The target is an NAD(P)H-hydrate epimerase from Oscillospiraceae, or possibly one domain of it: MKLASAAQMKELDRQAIEERGIPSIELMERAASGIAETVAGLLPRRSGKCRTAVLCGAGNNGGDGIAAARLLHLRGIRVRAFLAGSYEKLTPDALEMTRRLSECGVELEPFDPDSADQRAWVLGADVCVDALFGVGLSRDIAPESPYAPAVDWMNESRGTVVAADIASGVAADSGRVLGRAVRADRTVTFSLA

The starting binder is a 120-residue nanobody: QVQLQESGGGLVQAGGSLRLSCAASGSISRIVRNDWDRQAPGKQRELVATIYLDGTAKYADSVKGRFTISRDNAKNTVYLQMNSLKPEDTAVYYCNAMDDVRGYDFEEYWGQGTQVTVSS

Structure prediction before any mutation:
Amino acid sequence: MKLASAAQMKELDRQAIEERGIPSIELMERAASGIAETVAGLLPRRSGKCRTAVLCGAGNNGGDGIAAARLLHLRGIRVRAFLAGSYEKLTPDALEMTRRLSECGVELEPFDPDSADQRAWVLGADVCVDALFGVGLSRDIAPESPYAPAVDWMNESRGTVVAADIASGVAADSGRVLGRAVRADRTVTFSLA
Amino acid sequence: QVQLQESGGGLVQAGGSLRLSCAASGSISRIVRNDWDRQAPGKQRELVATIYLDGTAKYADSVKGRFTISRDNAKNTVYLQMNSLKPEDTAVYYCNAMDDVRGYDFEEYWGQGTQVTVSS
């Protein structure tokens, strides 16, 4: 699989939607399937009490995570999904994947940096999925940002961290750390259809 | 509660075939995964085959190409078709169902097992 810059990835997504007629929600489902397969491969085949935490932003990278949470749940993998951001800012595809997640019996939980329950889940997870940001991140993650504790919790977690697209807080074009960065153990890059 | 009943075990000559069935009854919500395990005398339990709700199946390397897991949702039954049987396949076979109880939890149910004996 060939890695591409942020601009190249946006152009390839545009080409798939506009020129090849693939609905954007179908691209998200394909990305989510890749994430789900990667997570499943890191867990024992009988995952038992193993936990997965999915940290989502409101953009389409978050939508990939939300969709992946549904796919994991429907395979009998214990998963919780957390939204670092507001529901009102969910993109149309991310909102649709939120609806599908709710329909399968899992709620997209608002990320709460003061929740001991959420913290215990994330820090104790066997796998964390970083779906906070993708190749579109261009600004530093400020310490007061709701994303900062989400980044910190994933870095403190005992589990394997899987980044959807690129580790959050790392600039896609340069690799520079944008204030704070997730230290990912694996990165799932999306194949171009 | 969900109850699982295996059937179809027995004695078969090497090279032969058997089809195991596992019928689920009771208060089924949504079975997202079924497994077949086996345990030979003195050996650890082995995960032999898995089928997920979407129909995707996975197998232990020792049975790939010879065993096929399938399910019939109308009958709440999962099957294990076992072809080209070898003496090494001799074991008690157990079925498992993972039922979605909503949220991030699942309930796991096991059958009592059915004996498969493959003679040389």
């Amino acid at each position: 699989m060939k890695l591409a810059s942020a601009a190249q990835m946006k152009e390839l997504d545009r080409q798939a939607i506009e020129e090849r007629g693939i609905p954007s929600i179908e691209l998200m489902e394909r990305a989510a399937s890749g994430i789900a397969e990667t997570v499943a491969g890191l867990l024992p085949r009988r995952s038992g009490k193993c936990r997965t935490a999915v940290l989502c932003g409101a953009g389409n990278n978050g939508g990939d995570g939300i969709a992946a949470a549904r796919l994991l749940h429907l395979r009998g993998i214990r998963v919780r999904a957390f939204l670092a951001g507001s529901y009102e800012k969910l993109t149309p595809d991310a909102l649709e994947m939120t609806r599908r997640l709710s329909e399968c019996g899992v709620e997209l939980e608002p990320f709460d940096p003061d929740s001991a329950d959420q913290r215990a889940w994330v820090l104790g997870a066997d796998v964390c999925v970083d779906a906070l940001f993708g190749v579109g991140l261009s600004r530093d993650i400020a310490p007061e940002s709701p994303y900062a504790p989400a980044v910190d919790w994933m870095n403190e977690s005992r589990g394997t961290v899987v980044a959807a697209d690129i580790a959050s807080g790392v600039a896609a074009d340069s690799g520079r750390v944008l204030g704070r960065a997730v230290r990912a153990d694996r990165t799932v890059t999306f194949s171009l259809a | 509660q969900v109850q699982l009943q295996e059937s179809g075990g027995g004695l078969v000559q090497a090279g032969g075939s058997l089809r195991l069935s596992c019928a689920a009854s009771g208060s089924i919500s949504r079975i997202v995964r079924n497994d077949w395990d086996r345990q030979a005398p003195g050996k650890q339990r082995e995960l032999v085959a898995t089928i997920y709700l979407d129909g995707t199946a996975k197998y232990a390397d020792s049975v790939k190409g010879r065993f096929t897991i399938s399910r019939d949702n109308a009958k709440n039954t999962v099957y294990l078709q076992m072809n080209s049987l070898k003496p090494e396949d001799t074991a008690v076979y157990y079925c498992n169902a993972m039922d979605d109880v909503r949220g991030y939890d699942f309930e796991e149910y096991w059958g009592q097992g059915t004996q498969v004996t493959v003679s040389s």

The site is strongly basic. The target's Arg45, Arg46 and Gly48 lie in a loop, while His73, Leu74 and Arg75 end a helix that leads through Gly76, Ile77 and Arg78 to Arg80 on a strand. Cys104 and Trp121, both in helices, lie nearby. The nanobody, numbered sequentially here, meets this surface with all three CDRs and part of its framework.

All structures and binding changes described here are computed, and none has been checked by experiment. Each round mutates the incumbent, the best design so far, and is compared with it.

## Round 1: D99Q

The binder's Asp99 sits in CDR3 and has no persistent contact with the target. With glutamine there, predicted binding is improved, and D99Q enters the incumbent.

Gln99 makes no lasting contact either. Elsewhere, the binder's Arg30 comes to rest against the target's Leu74, while its Asp100 and Gly103 lose some contact with the target's His73. These shifts do not explain the gain, which may be an indirect effect on the shape of CDR3.

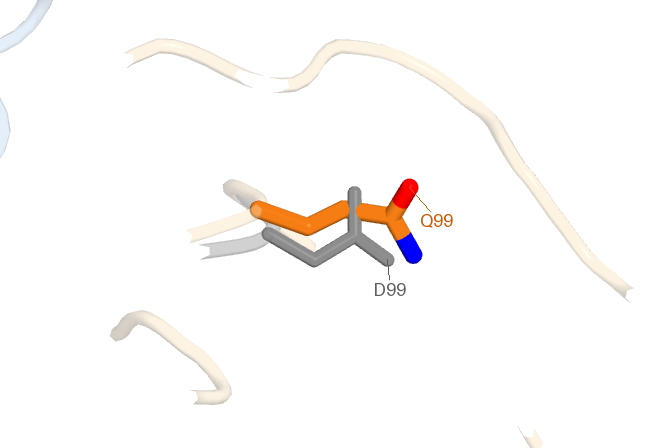
D99Q, with the old side chain in gray and the new in orange; target residues, blue in these close-ups, are too distant to appear here. Each close-up shows one of several predicted models, with close polar atoms joined by dashes; a bond that most other predictions lack is treated as absent in the text.

## Round 2: R33S

Arg33, in the binder's CDR1, hydrogen-bonds to the backbone of the target's Arg45, close to the positive charges of both Arg45 and Arg46. Predicted affinity falls sharply with serine, and Arg33 stays.

The variant cannot be placed reliably on the target. Serine is probably too short to reach that backbone, a loss that seems to outweigh any relief from repulsion.

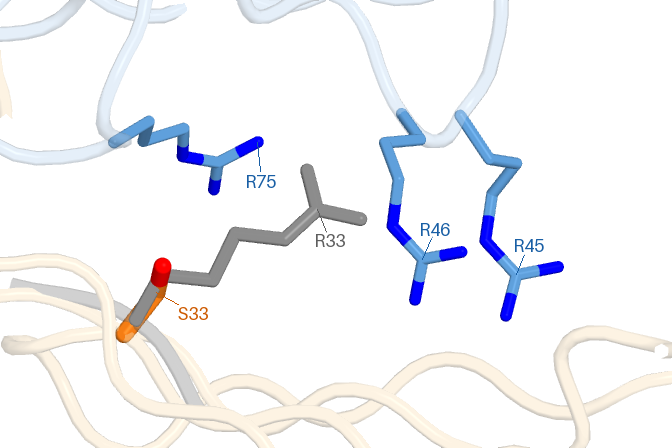
R33S laid onto the incumbent's pose, with the target's Arg45, Arg46 and Arg75.

## Round 3: Y59W

The binder's Tyr59, in CDR2, only grazes the target's Arg45. Tryptophan leaves predicted binding essentially unchanged and is not kept.

Trp59 gains a backbone hydrogen bond to Arg45, but a main-chain contact needs no particular ring, and this one brings no evident benefit.

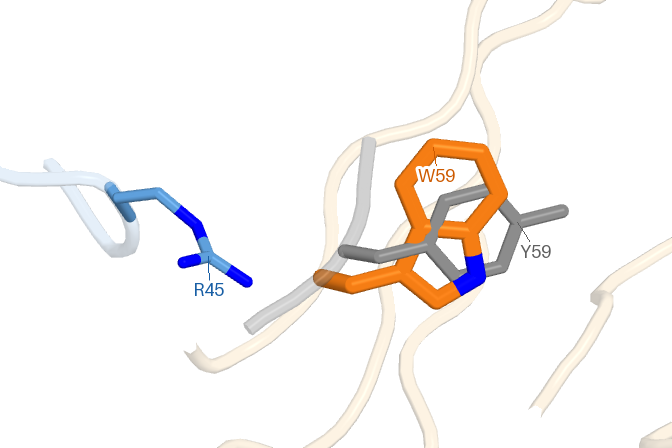
Y59W beside the target's Arg45.

## Round 4: M98R

Met98, in the binder's CDR3, lies against the target's Gly76. The arginine variant comes out ahead in the prediction and becomes the incumbent.

Arg98 preserves that packing and adds hydrogen bonds to the backbones of the target's Gly48 and Gly76. Glycines leave the main chain accessible, and a long hydrogen-bond donor can bridge these two segments. That likely pays for bringing another positive charge to a basic surface.

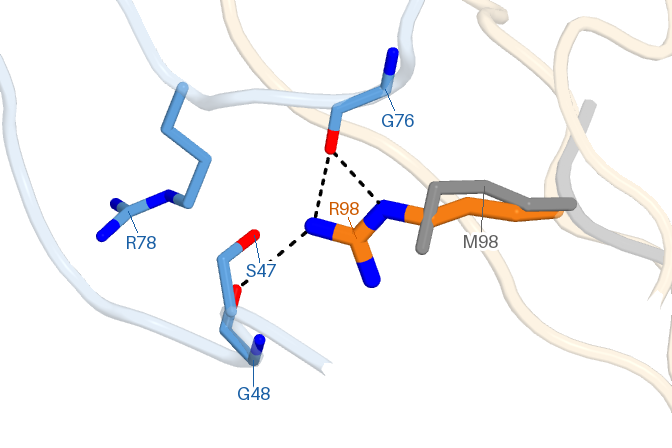
M98R with the target's Ser47, Gly48, Gly76 and Arg78.

## Round 5: K58R + Y59W + R98W + G103Y

In CDR2, the binder's Lys58 sits near the like-charged target Arg75, and Tyr59 brushes Arg45. In CDR3, Arg98 bonds to the target's Gly48 and Gly76, and Gly103 lightly contacts its His73, Gly105 and Val106. Together the mutations are expected to hurt badly, so none is carried forward.

No dependable pose emerges. Y59W was neutral alone, which casts suspicion on the others. Losing the Arg98 bonds or crowding the loop at position 103 could be responsible, but the effects cannot be separated.

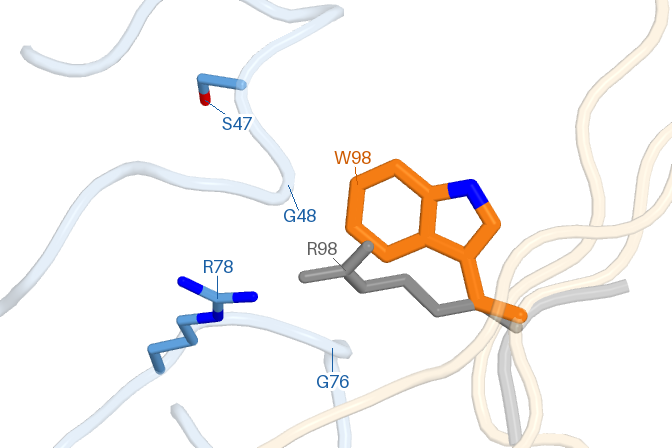
R98W with the target's Ser47, Gly48, Gly76 and Arg78.

## Round 6: D35S + R98P + D100N + D105W

The binder's Asp35 (CDR1) and Asp105 (CDR3) form salt bridges with the target's Arg46 and Arg78, respectively. Arg98 holds the target's glycine backbones, and Asp100 packs against and hydrogen-bonds to its His73. This variant ranks far lower in predicted binding and is dropped.

Its position on the target is uncertain. Stripping acids from a binder that faces so many arginines is a plausible cause, as is a proline that cannot donate hydrogen bonds, though no single mutation can be blamed.

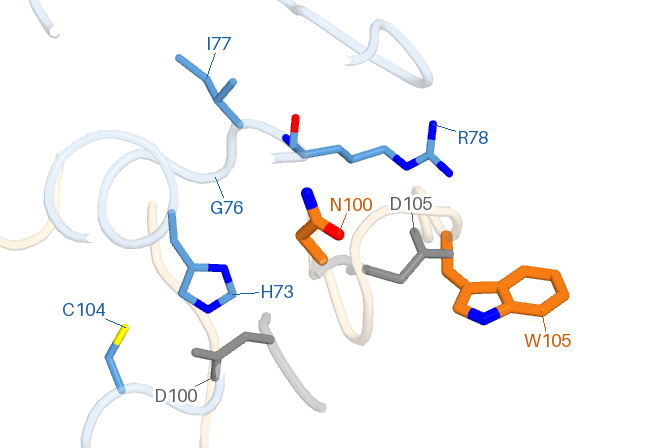
D105W and D100N laid onto the incumbent's pose, with the target's His73, Gly76, Ile77, Arg78 and Cys104.

## Round 7: Y104L

The ring of the binder's Tyr104, in CDR3, rests on the target's Arg80 and Trp121. Leucine greatly reduces predicted binding, so the tyrosine remains.

Leu104 still touches both partners. The difference probably lies in the quality of the contact: a flat aromatic ring can make cation–π and ring–ring interactions that a branched aliphatic chain cannot.

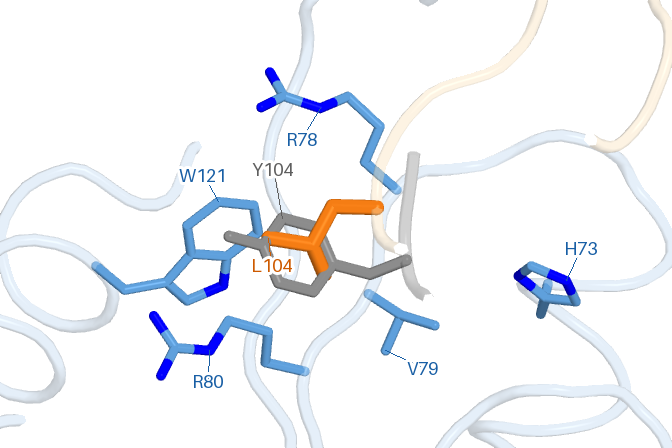
Y104L with the target's His73, Arg78, Val79, Arg80 and Trp121.

## Round 8: Y59D + D100E + F106I + E108P

The binder's Tyr59 and Glu108 make only glancing contact with the target's Arg45 and Arg46, respectively. Asp100 bonds to the target's His73, and Phe106, also in CDR3, spreads across its His73, Gly76, Ile77 and Arg78. Predicted affinity falls steeply for the combination, and the incumbent stands.

The model finds no convincing arrangement for the complex. Isoleucine may fail to cover the phenylalanine's patch, or proline may distort the base of CDR3, but neither is tested alone.

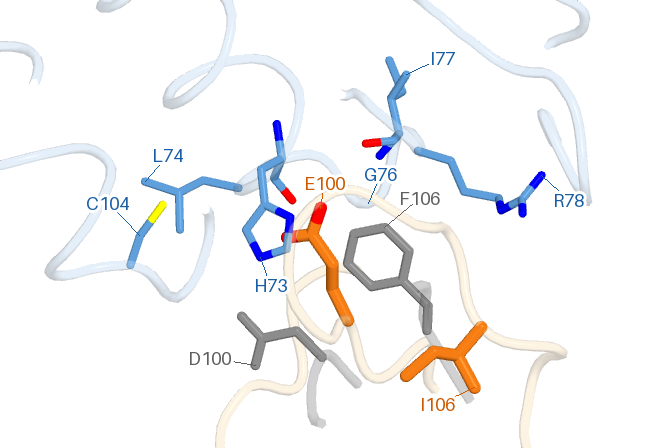
F106I and D100E laid onto the incumbent's pose, with the target's His73, Leu74, Gly76, Ile77, Arg78 and Cys104.

## Round 9: R30L

Arg30, in the binder's CDR1, leans on the target's Cys104 and hydrogen-bonds to its backbone. The leucine variant comes out behind in the prediction and is set aside.

Leu30 only skims the target's Leu74, although the binder's Arg102 picks up packing against the target's Gly105. Arginine suits the exposed carbonyls at the end of a helix, and leucine presumably lacks both the reach and the polarity to replace it.

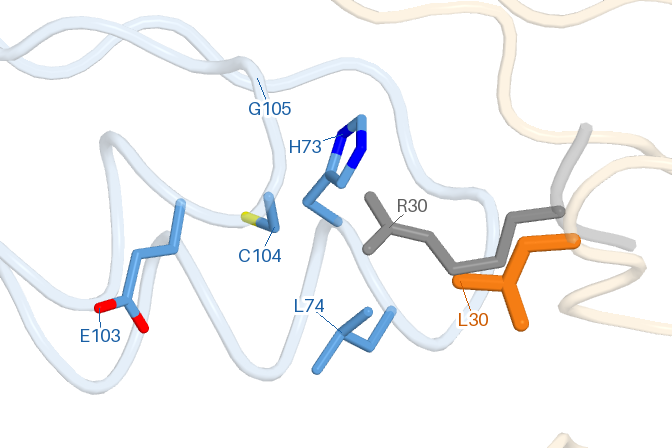
R30L with the target's His73, Leu74, Glu103, Cys104 and Gly105.

## Round 10: L53I + T56S + K58Y + D100E

In the binder's CDR2, Leu53 and Thr56 just reach the target's Leu74 and Arg75, respectively, and Lys58 lies near the charge of Arg75. Asp100 engages the target's His73. The set is expected to help, and all four mutations join the incumbent.

Ile53 now packs against Leu74, Ser56 remains marginal, and Tyr58 lies against the target's Arg45. Glu100 keeps both the hydrogen bond and the packing with His73, while the binder's Arg30 loses its packing against the target's Cys104. Closer hydrophobic contact or reduced repulsion might contribute, but the credit belongs to the group.

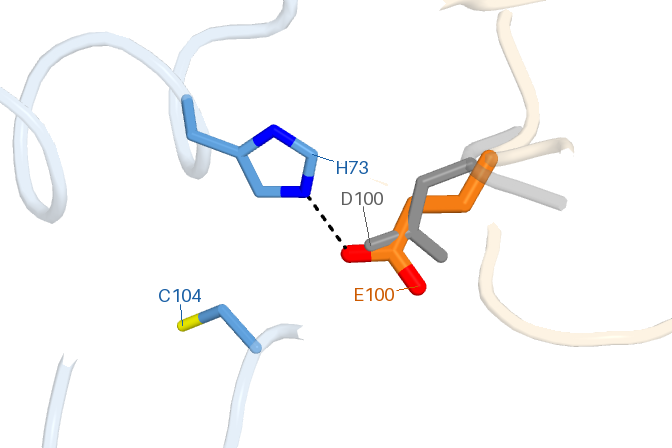
D100E with the target's His73 and Cys104.

## Round 11: E100L

The binder's Glu100 lies against the target's His73 and hydrogen-bonds to it. With leucine, predicted binding is strongly reduced, and Glu100 is retained.

Leu100 keeps the packing but cannot make the bond. The binder's Ile53 also slips off the target's Leu74, and Arg98 loses its bond to Gly48 and its packing on Gly76. New contacts, including a salt bridge from the binder's Glu108 to the target's Arg46, do not compensate. A polar anchor here seems to help seat the rest of the interface.

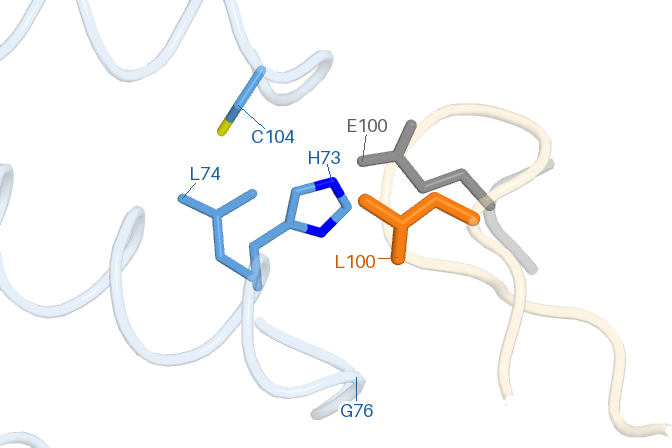
E100L with the target's His73, Leu74, Gly76 and Cys104.

## Round 12: R33E

The binder's Arg33 bonds to the backbone of the target's Arg45 and now packs against Arg46 despite their like charges. Reversing the charge ranks much lower in predicted affinity, and the incumbent is kept.

Glu33 has only faint contact with the target's Arg45, Arg75 and Gly76. Glutamate cannot donate a hydrogen bond to a backbone carbonyl. Taken with the serine result, this suggests that reach and donor chemistry matter more here than matching the overall charge.

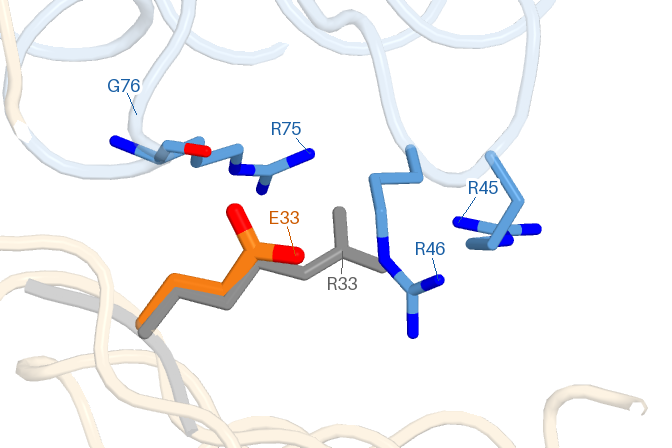
R33E with the target's Arg45, Arg46, Arg75 and Gly76.

## Round 13: I53L + Y58E + R98Y + E100Y

The binder's Ile53 and Tyr58 pack against the target's Leu74 and Arg45, respectively. Arg98 grips the target's Gly48 and Gly76, and Glu100 bonds to its His73. Predicted affinity falls with these mutations, and none is adopted.

Leu53 draws away from Leu74, while Glu58 forms salt bridges with the target's Arg45 and Arg75. Tyr98 keeps the bond to Gly48 but not to Gly76, and Tyr100 trades the His73 bond for one to the target's Gly105 backbone. The binder's Phe106 also loses the target's Ile77. The new contacts apparently fail to cover the losses, though individual contributions are unresolved.

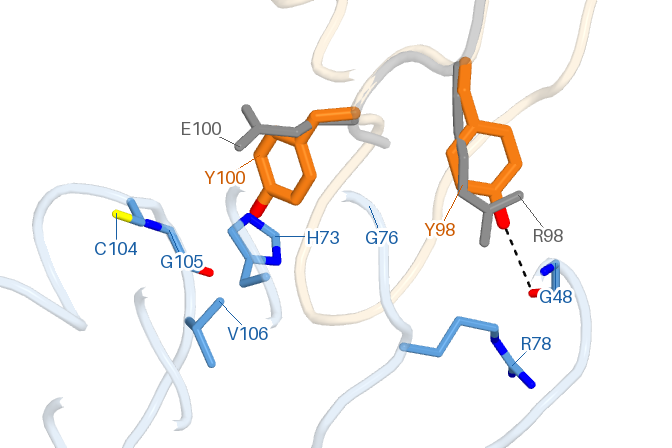
R98Y and E100Y with the target's Gly48, His73, Gly76, Arg78, Cys104, Gly105 and Val106.

## Round 14: Y58K

The binder's Tyr58 rests against the target's Arg45. Restoring the original lysine makes no appreciable difference to predicted binding, and Tyr58 stays in the incumbent.

Lys58 gives up the packing and again sits near the target's Arg75. Neither seems to matter much, so the gain in round 10 probably comes from the other mutations.

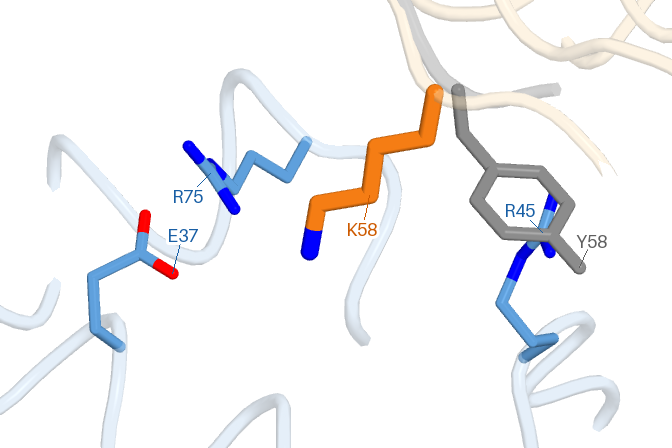
Y58K with the target's Glu37, Arg45 and Arg75.

## Round 15: Y52I

Tyr52, in the binder's CDR2, packs against the target's Arg75. Isoleucine is expected to hurt considerably and is not kept.

Ile52 still contacts Arg75, but the binder's Tyr58 leaves the target's Arg45 to hydrogen-bond with Arg75, and Arg98 loses its bond to the target's Gly48. As at position 104, an aromatic face is probably a better partner for arginine than an aliphatic chain.

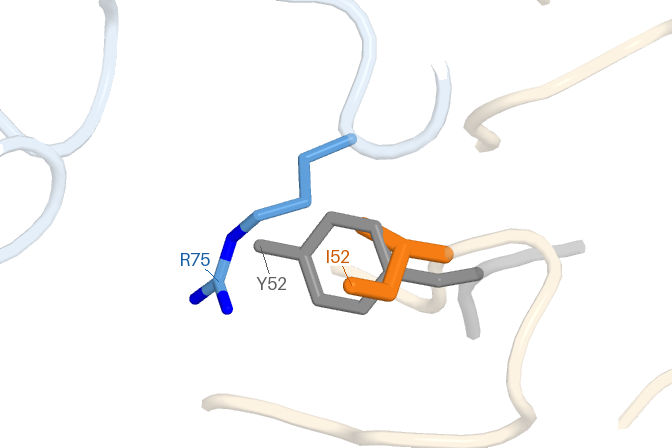
Y52I beside the target's Arg75.

## What the predictions favor

The best design is the incumbent from round 10, carrying L53I + T56S + K58Y + M98R + D99Q + D100E. Its modelled interface is confidently placed, and its predicted binding is far better than that of the starting nanobody.

Its sequence is: QVQLQESGGGLVQAGGSLRLSCAASGSISRIVRNDWDRQAPGKQRELVATIYIDGSAYYADSVKGRFTISRDNAKNTVYLQMNSLKPEDTAVYYCNARQEVRGYDFEEYWGQGTQVTVSS

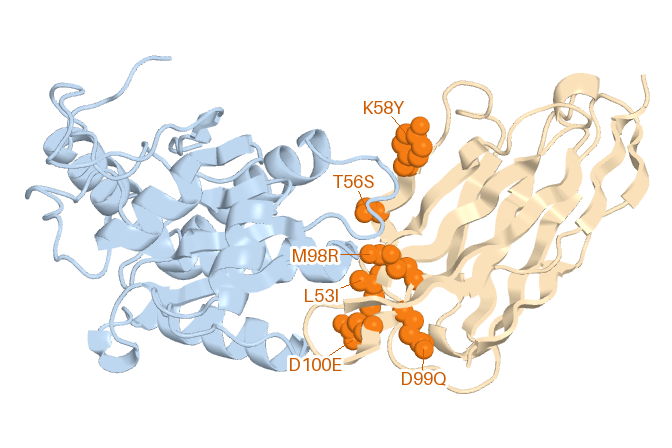
The final complex, with the target in pale blue, the binder in pale orange and side chains that differ from the start as orange spheres.

The predictions favor a binder that meets this basic surface with several kinds of chemistry. Long donors, arginines at binder positions 33 and 98, reach the target's backbone at Arg45, Gly48 and Gly76. Aromatic rings at 52 and 104 cover the target's Arg75 and its Arg80–Trp121 pair, and an acidic side chain at 100 hydrogen-bonds to its His73. Glutamine is preferred to aspartate at 99, and arginine to leucine at 30, although neither makes a steady contact in the final model.

Other contacts look worth keeping but were never tested alone. The binder's Asp35 and Asp37 pair with the target's Arg46, Asp105 pairs with its Arg78, Phe106 covers the patch around its Gly76, and Val32 and Ile53 pack against its Leu74. Binder positions 58 and 59 tolerate the single substitutions tried.

The changes to avoid are replacing the tyrosines at 52 and 104 with aliphatic residues, putting a purely hydrophobic side chain at 100, and shortening Arg33 or reversing its charge simply because the target is positive.